# Mutations in a nanobody directed at an archaeal DUF504 protein

## The starting design and its pose

The starting design is a nanobody (VHH) of 114 residues, modelled against a DUF504 domain-containing protein from a Nitrososphaerota archaeon. All structures and binding effects described here are computed, and none has been measured.

Target sequence: MRRKKGKLEEVISKARYYDDIDLYQVSYRNFDNIITIPLKEFILLSSAFESIPISRIVEIKKRHTIVYKKIIPNSKIY

Starting nanobody sequence: QVQLQESGGGLVQAGGSLRLSCAASGSNISNQPAGWYRQAPGKQREFVAISLNDQTNYAGSVKGRFTISRDNAKNTVYLQMNSLEPEDTAVYYCNVYVDPVTYWGQGTQVTVSA

In silico complex, binder last:
Amino acid sequence: MRRKKGKLEEVISKARYYDDIDLYQVSYRNFDNIITIPLKEFILLSSAFESIPISRIVEIKKRHTIVYKKIIPNSKIY
Amino acid sequence: QVQLQESGGGLVQAGGSLRLSCAASGSNISNQPAGWYRQAPGKQREFVAISLNDQTNYAGSVKGRFTISRDNAKNTVYLQMNSLEPEDTAVYYCNVYVDPVTYWGQGTQVTVSA
């Protein structure tokens, strides 16, 4: 049986192939900063996630709606 | 409000070189995504190059020939275009993203004659 895609990959695939990618922004961690750029430009900049891996993505919005938020494991905080 | 002004376009023979400039005002763009796009007559606007921090990428058709760079002291992004070919003929646009808006310049014409 084929392995199920993760939530992040499903959101990105929808944005690229089944929706208007220009409506999407990504927030990703770069050192001690969170950088927000359009999803389309992130894909171009990262060479389709090669130079900036998708694990750096902490949030994706469509317009003003969060469609992906990274889950932080609770075991290290509390 | 960010304003972008492209310059450096013109007529050049195949094999020649041009350097495009994109001067920004209204915001410091040193830490903002900036890119170059182009549109030939009757075609859709296409990606050429993008820069943010130490990362760059290029369209396959220009890789090895074009180089994006910055001069942060001048708040300016450049596109060095070498080994120009007639199919590089287009209006070239720069853009910069300053959340939540993408700003575009007016474009500069590049014409490469055989």
């Amino acid at each position: 049986m084929r392995r199920k895609k993760g939530k992040l990959e499903e959101v990105i695939s929808k944005a690229r192939y089944y929706d208007d990618i220009d409506l999407y922004q990504v927030s990703y961690r770069n050192f001690d900063n969170i950088i927000t750029i359009p999803l389309k430009e992130f894909i171009l900049l990262s060479s389709a996630f090669e130079s900036i891996p998708i694990s750096r993505i902490v949030e994706i919005k469509k317009r003003h709606t969060i469609v992906y938020k990274k889950i932080i494991p609770n075991s290290k905080i509390y | 409000q960010v304003q972008l002004q492209e310059s450096g376009g013109g007529l050049v023979q195949a094999g020649g070189s041009l350097r495009l400039s994109c001067a920004a005002s209204g915001s410091n763009i040193s830490n903002q995504p900036a890119g170059w796009y182009r549109q030939a007559p009757g075609k859709q606007r296409e990606f050429v190059a993008i820069s943010l921090n130490d990362q760059t990428n290029y369209a396959g058709s220009v890789k090895g020939r074009f180089t994006i760079s910055r001069d942060n002291a001048k708040n300016t992004v450049y596109l060095q275009m070498n080994s120009l070919e007639p199919e590089d003929t287009a209006v070239y646009y720069c853009n910069v993203y300053v959340d939540p808006v993408t700003y575009w310049g007016q474009g500069t014409q590049v014409t490469v004659s055989a």

Residues are numbered sequentially along each chain, without an antibody numbering scheme.

The nanobody covers a strand and a neighbouring helix of the target. On the strand, P33 of CDR1 rests against target I37, and Y97 of CDR3 against I37 and P38. On the helix, framework F47 meets target L44, while I50 of CDR2 lies against E41, L44 and L45. Also in CDR2, L52 bridges target I37 and L45, and Q55 reaches L45 and I52. Hydrogen bonds join binder Q55 to target S51, binder N57 to the backbone of L44, and binder N95 to E41.

Each mutant is made from, and compared with, the template, meaning the best design so far.

## I50K

Binder I50 sits against E41, L44 and L45 of the target helix. The binding prediction for I50K is a loss, and the starting design remains the template. The mutant has no reliable pose. Lysine might seem a natural partner for E41, but it probably brings a charge against the leucines, where a nonpolar group fits better.

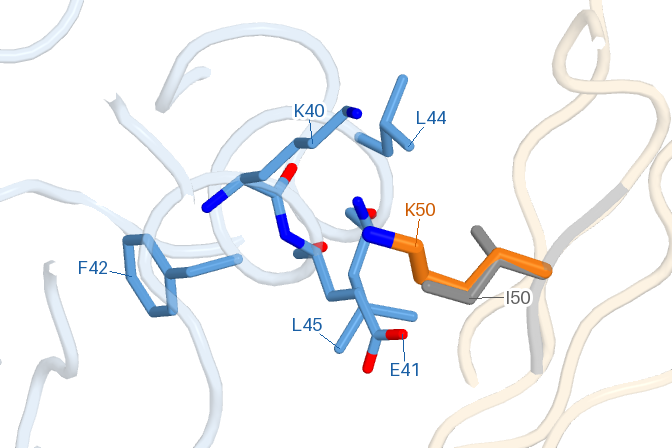
I50K laid onto the template's pose near target E41, L44 and L45, with the old side chain gray, the new one orange and target residues blue. These views use one predicted model apiece and draw its polar contacts as dashes; the discussion ignores those that don't recur across predictions.

## S51Y

Binder S51, in CDR2, only grazes target L45. The S51Y mutant is predicted to bind less strongly than the template and is set aside. It cannot be placed with confidence. A bulky ring here may disturb the neighbouring I50 and L52, which both contact the target.

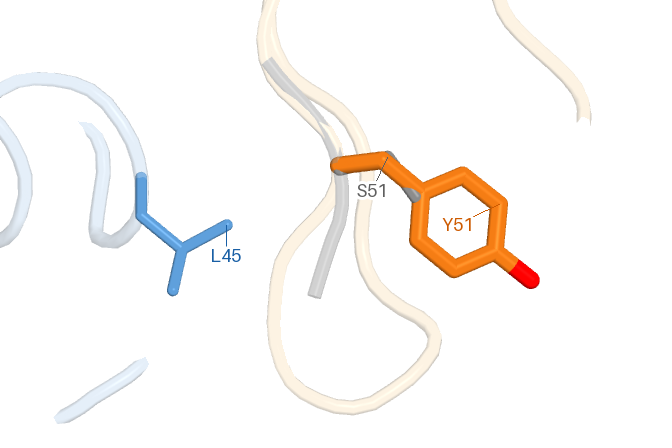
S51Y laid onto the template's pose, beside target L45.

## Q32K

Binder Q32, in CDR1, makes no lasting contact with the target. With Q32K, predicted binding improves, and this mutant becomes the template. The lysine has no steady partner either, but framework Y37 gains a hydrogen bond to target E41. The effect may be indirect, through loop shape or overall charge; the local contacts do not explain it.

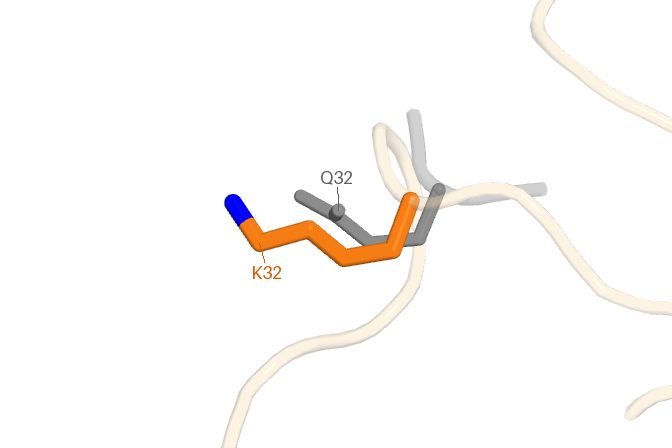
Q32K, with no target residue close enough to be drawn.

## K32Y

The newly introduced K32 stands clear of the target. The computed verdict on K32Y is a loss, so lysine stays. Tyrosine also finds no steady contact. Binder N57 comes to rest against target S47, but the bond between binder Y37 and target E41 disappears. That bond accompanies lysine and neither glutamine nor tyrosine, which suggests that position 32 influences the interface from a distance.

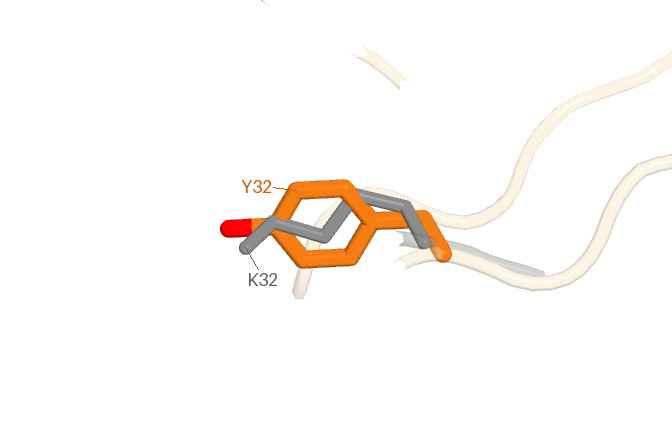
K32Y, with no target residue near enough to appear.

## Y97D

In the template, binder Y97 lies across T36, I37 and P38 of the target strand. The Y97D mutant is expected to bind far less strongly and is discarded. No dependable pose emerges. Aspartate probably fails to replace the broad ring against this largely nonpolar surface, and its charge may be unwelcome near target E41.

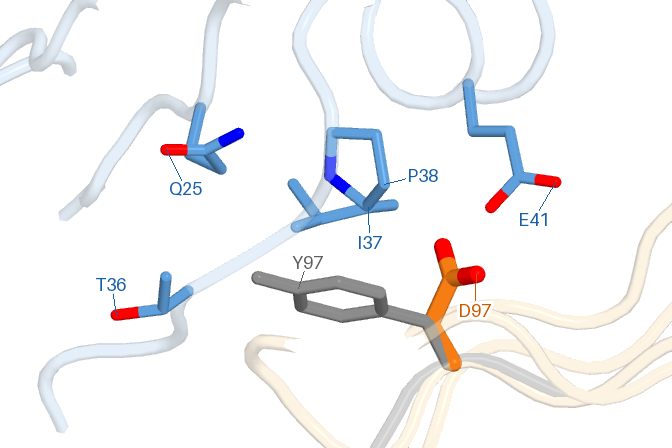
Y97D laid onto the template's pose, with target Q25, T36, I37, P38 and E41.

## N53D

Binder N53, in CDR2, lightly brushes target N30 and I35. With N53D, modelled binding deteriorates, and the template is unchanged. Yet the aspartate forms a hydrogen bond to N30, and binder L52 gains contact with target Y28. The cost of drawing a charged group out of water beside I35 may outweigh these additions.

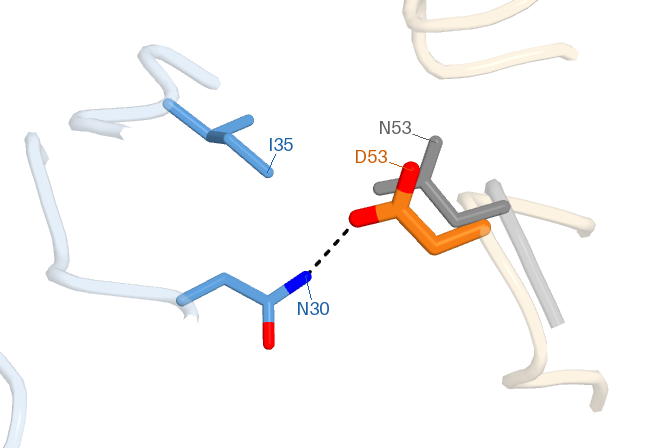
N53D beside target N30 and I35.

## P33L

Binder P33, in CDR1, rests on target I37. The prediction for P33L is a gain, and the new template carries both Q32K and P33L. Leucine keeps the contact with I37 and extends to E41, while binder N57 settles against target S47. The longer nonpolar side chain plausibly fills space between strand and helix that proline cannot reach.

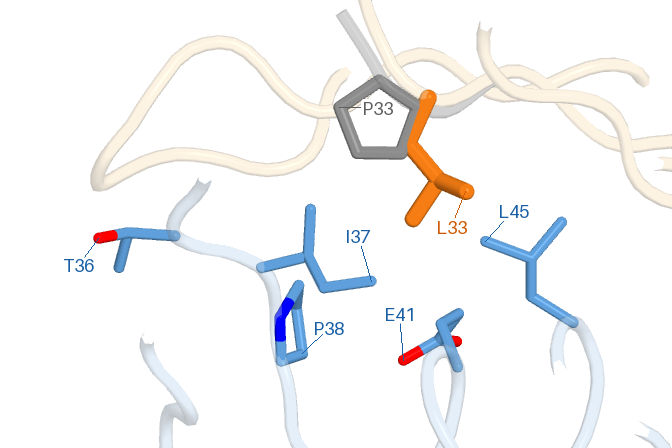
P33L with target T36, I37, P38, E41 and L45.

## N53F

Binder N53 still has only a glancing contact with target N30 and I35. The N53F mutant is predicted to bind about as strongly as the template, which keeps asparagine. The phenyl ring lies against I35 without evident benefit. This edge of the site appears to accept a nonpolar group more readily than a negative charge, but to reward neither.

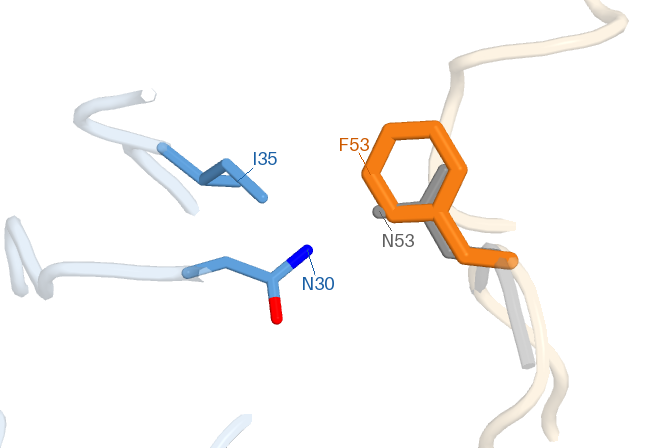
N53F beside target N30 and I35.

## P100K

Binder P100, in CDR3, has no persistent target contact. With P100K, computed binding is essentially unchanged, and proline is retained. The lysine likewise finds no partner and probably stays in solvent. Adding positive charge is therefore not, by itself, a general route to improvement.

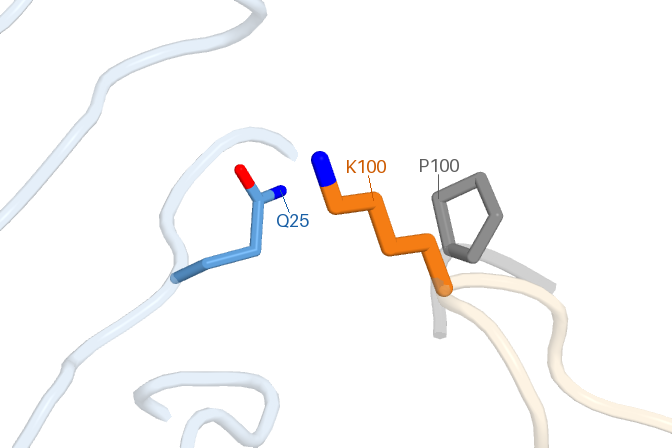
P100K with target Q25.

## N57Y

Binder N57, in CDR2, bonds to the backbone of target L44 and lies against L45 and S47. The predicted result of N57Y is a large loss, so asparagine stays. Tyrosine touches L44 and L45 but gives up the backbone hydrogen bond and the S47 contact. Binder Q55 also loses its bond to target S51, while binder D99 gains contact with T36. The ring probably shifts the binder away from a fit that the small amide allows.

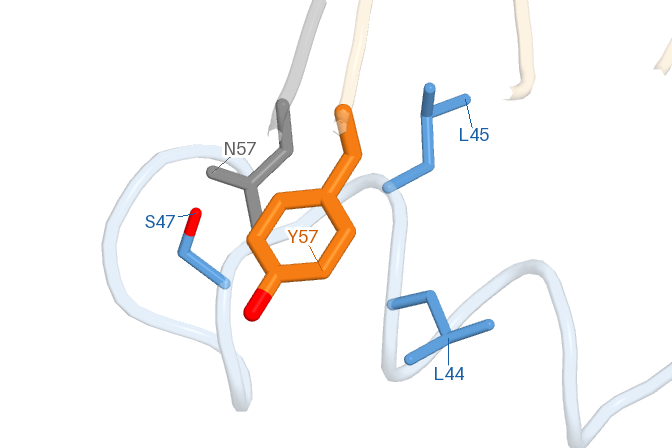
N57Y with target L44, L45 and S47.

## T56R

Binder T56, in CDR2, only skims target L45. The T56R mutant is expected to bind about as well as the template and is not adopted. Arginine remains just as marginal to L45. The side chain probably points away from the interface, where size and charge matter little.

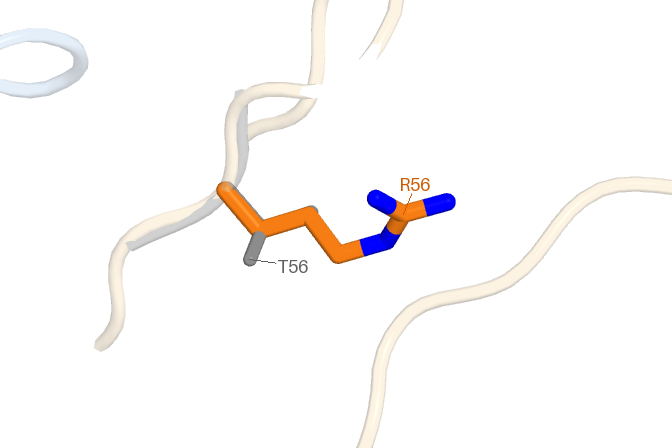
T56R, with no target residue close enough to be drawn.

## Q55V

Binder Q55 contacts target L45 and I52 and forms a hydrogen bond with S51. With Q55V, predicted binding holds roughly level, and glutamine remains in the template. Valine preserves the contacts with L45 and I52 but cannot make the bond. Either that bond contributes little, or a more hydrophobic side chain compensates for its absence.

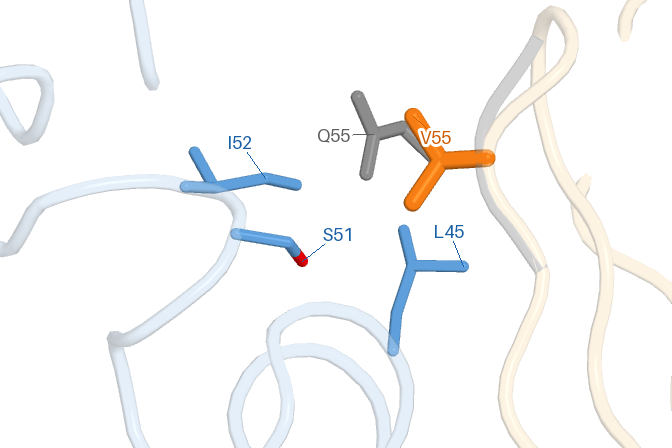
Q55V with target L45, S51 and I52.

## Y97T

In the current template, binder Y97 covers target I37 and P38. The computed effect of Y97T is a large loss, and tyrosine is kept. Threonine leaves I37 and scarcely reaches P38, although binder L52 gains contact with target I35. Since threonine is neutral, charge alone cannot account for the sensitivity of this position; loss of the ring's broad surface is the likelier common cause.

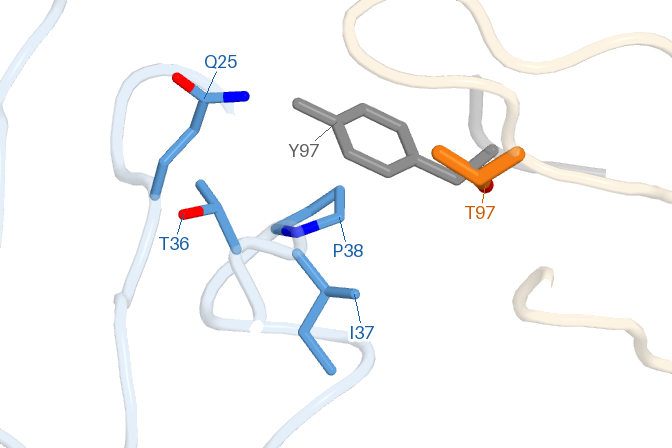
Y97T with target Q25, T36, I37 and P38.

## D99E

Binder D99, in CDR3, makes only slight contact with target T36. The D99E mutant is modelled as binding about as strongly as the template and is not carried forward. The longer glutamate does settle against T36, but this peripheral contact seems to add little.

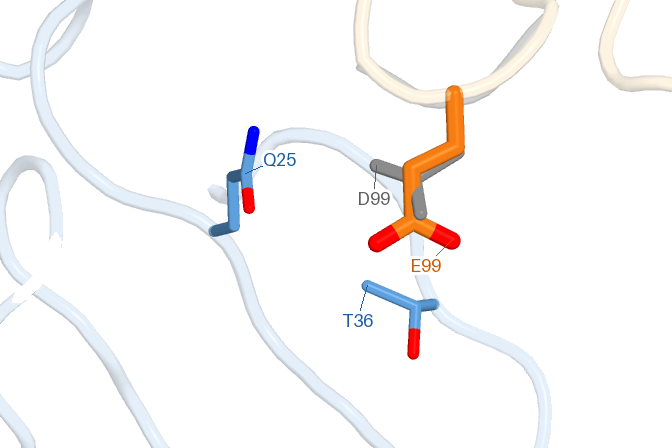
D99E with target Q25 and T36.

## Y97E

Binder Y97 again starts from its place over target I37 and P38. With Y97E, predicted binding deteriorates sharply, and the template stands. The mutant has no trustworthy pose. Glutamate is longer than aspartate or threonine, yet it too offers no flat nonpolar face, which supports the inference that the strand favors a ring.

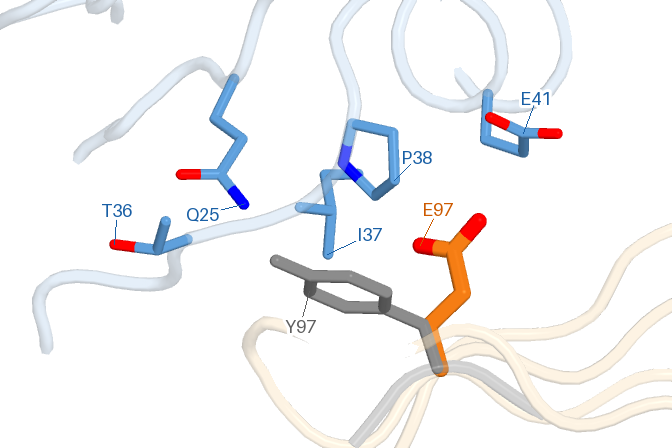
Y97E laid onto the template's pose, with target Q25, T36, I37, P38 and E41.

## I50L

Binder I50 lies against target E41, L44 and L45. The prediction for I50L is no appreciable change, so isoleucine stays. Leucine touches the same residues, and binder N57 exchanges its packing against target S47 for a hydrogen bond. Taken with I50K, this suggests that nonpolar character matters more here than exact branching.

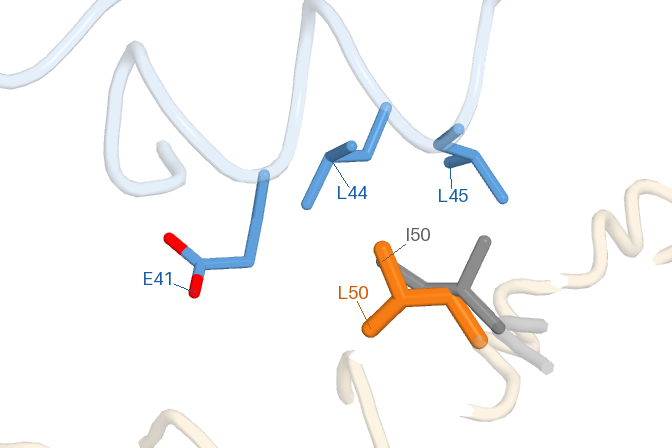
I50L with target E41, L44 and L45.

## The final design

The best design overall carries Q32K and P33L. It is predicted to bind far better than the starting design, with moderate confidence in the modelled interface.

Final nanobody sequence: QVQLQESGGGLVQAGGSLRLSCAASGSNISNKLAGWYRQAPGKQREFVAISLNDQTNYAGSVKGRFTISRDNAKNTVYLQMNSLEPEDTAVYYCNVYVDPVTYWGQGTQVTVSA

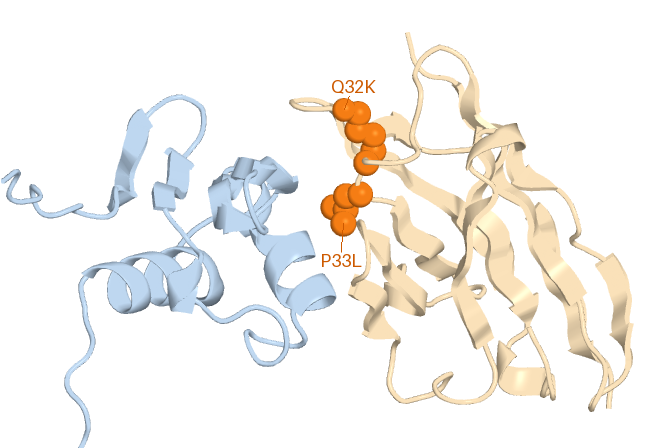
The final complex, with the target pale blue, the binder pale orange and the side chains that differ from the start as orange spheres.

## What the target favors

The predictions favor nonpolar cover for target I37 and P38 on the strand and L44 and L45 on the helix. Binder position 97 is best served by tyrosine among the residues tried, position 50 by isoleucine or leucine, and position 33 by leucine over proline. Binder F47 and L52 complete this surface, although neither was varied.

Among polar residues, the models favor the compact N57, bonded to the backbone of target L44, and K32, whose apparently indirect benefit accompanies a bond from binder Y37 to target E41. Position 55 accepts glutamine or valine against target L45 and I52, and the substitutions tried at 56, 99 and 100 make little difference.

The changes to avoid, on these predictions, are small or acidic residues at 97, lysine at 50, aspartate at 53, and tyrosine at 32, 51 or 57. An added contact at the rim is a poor guide to predicted binding, and is not worth disturbing the fit over the strand and helix.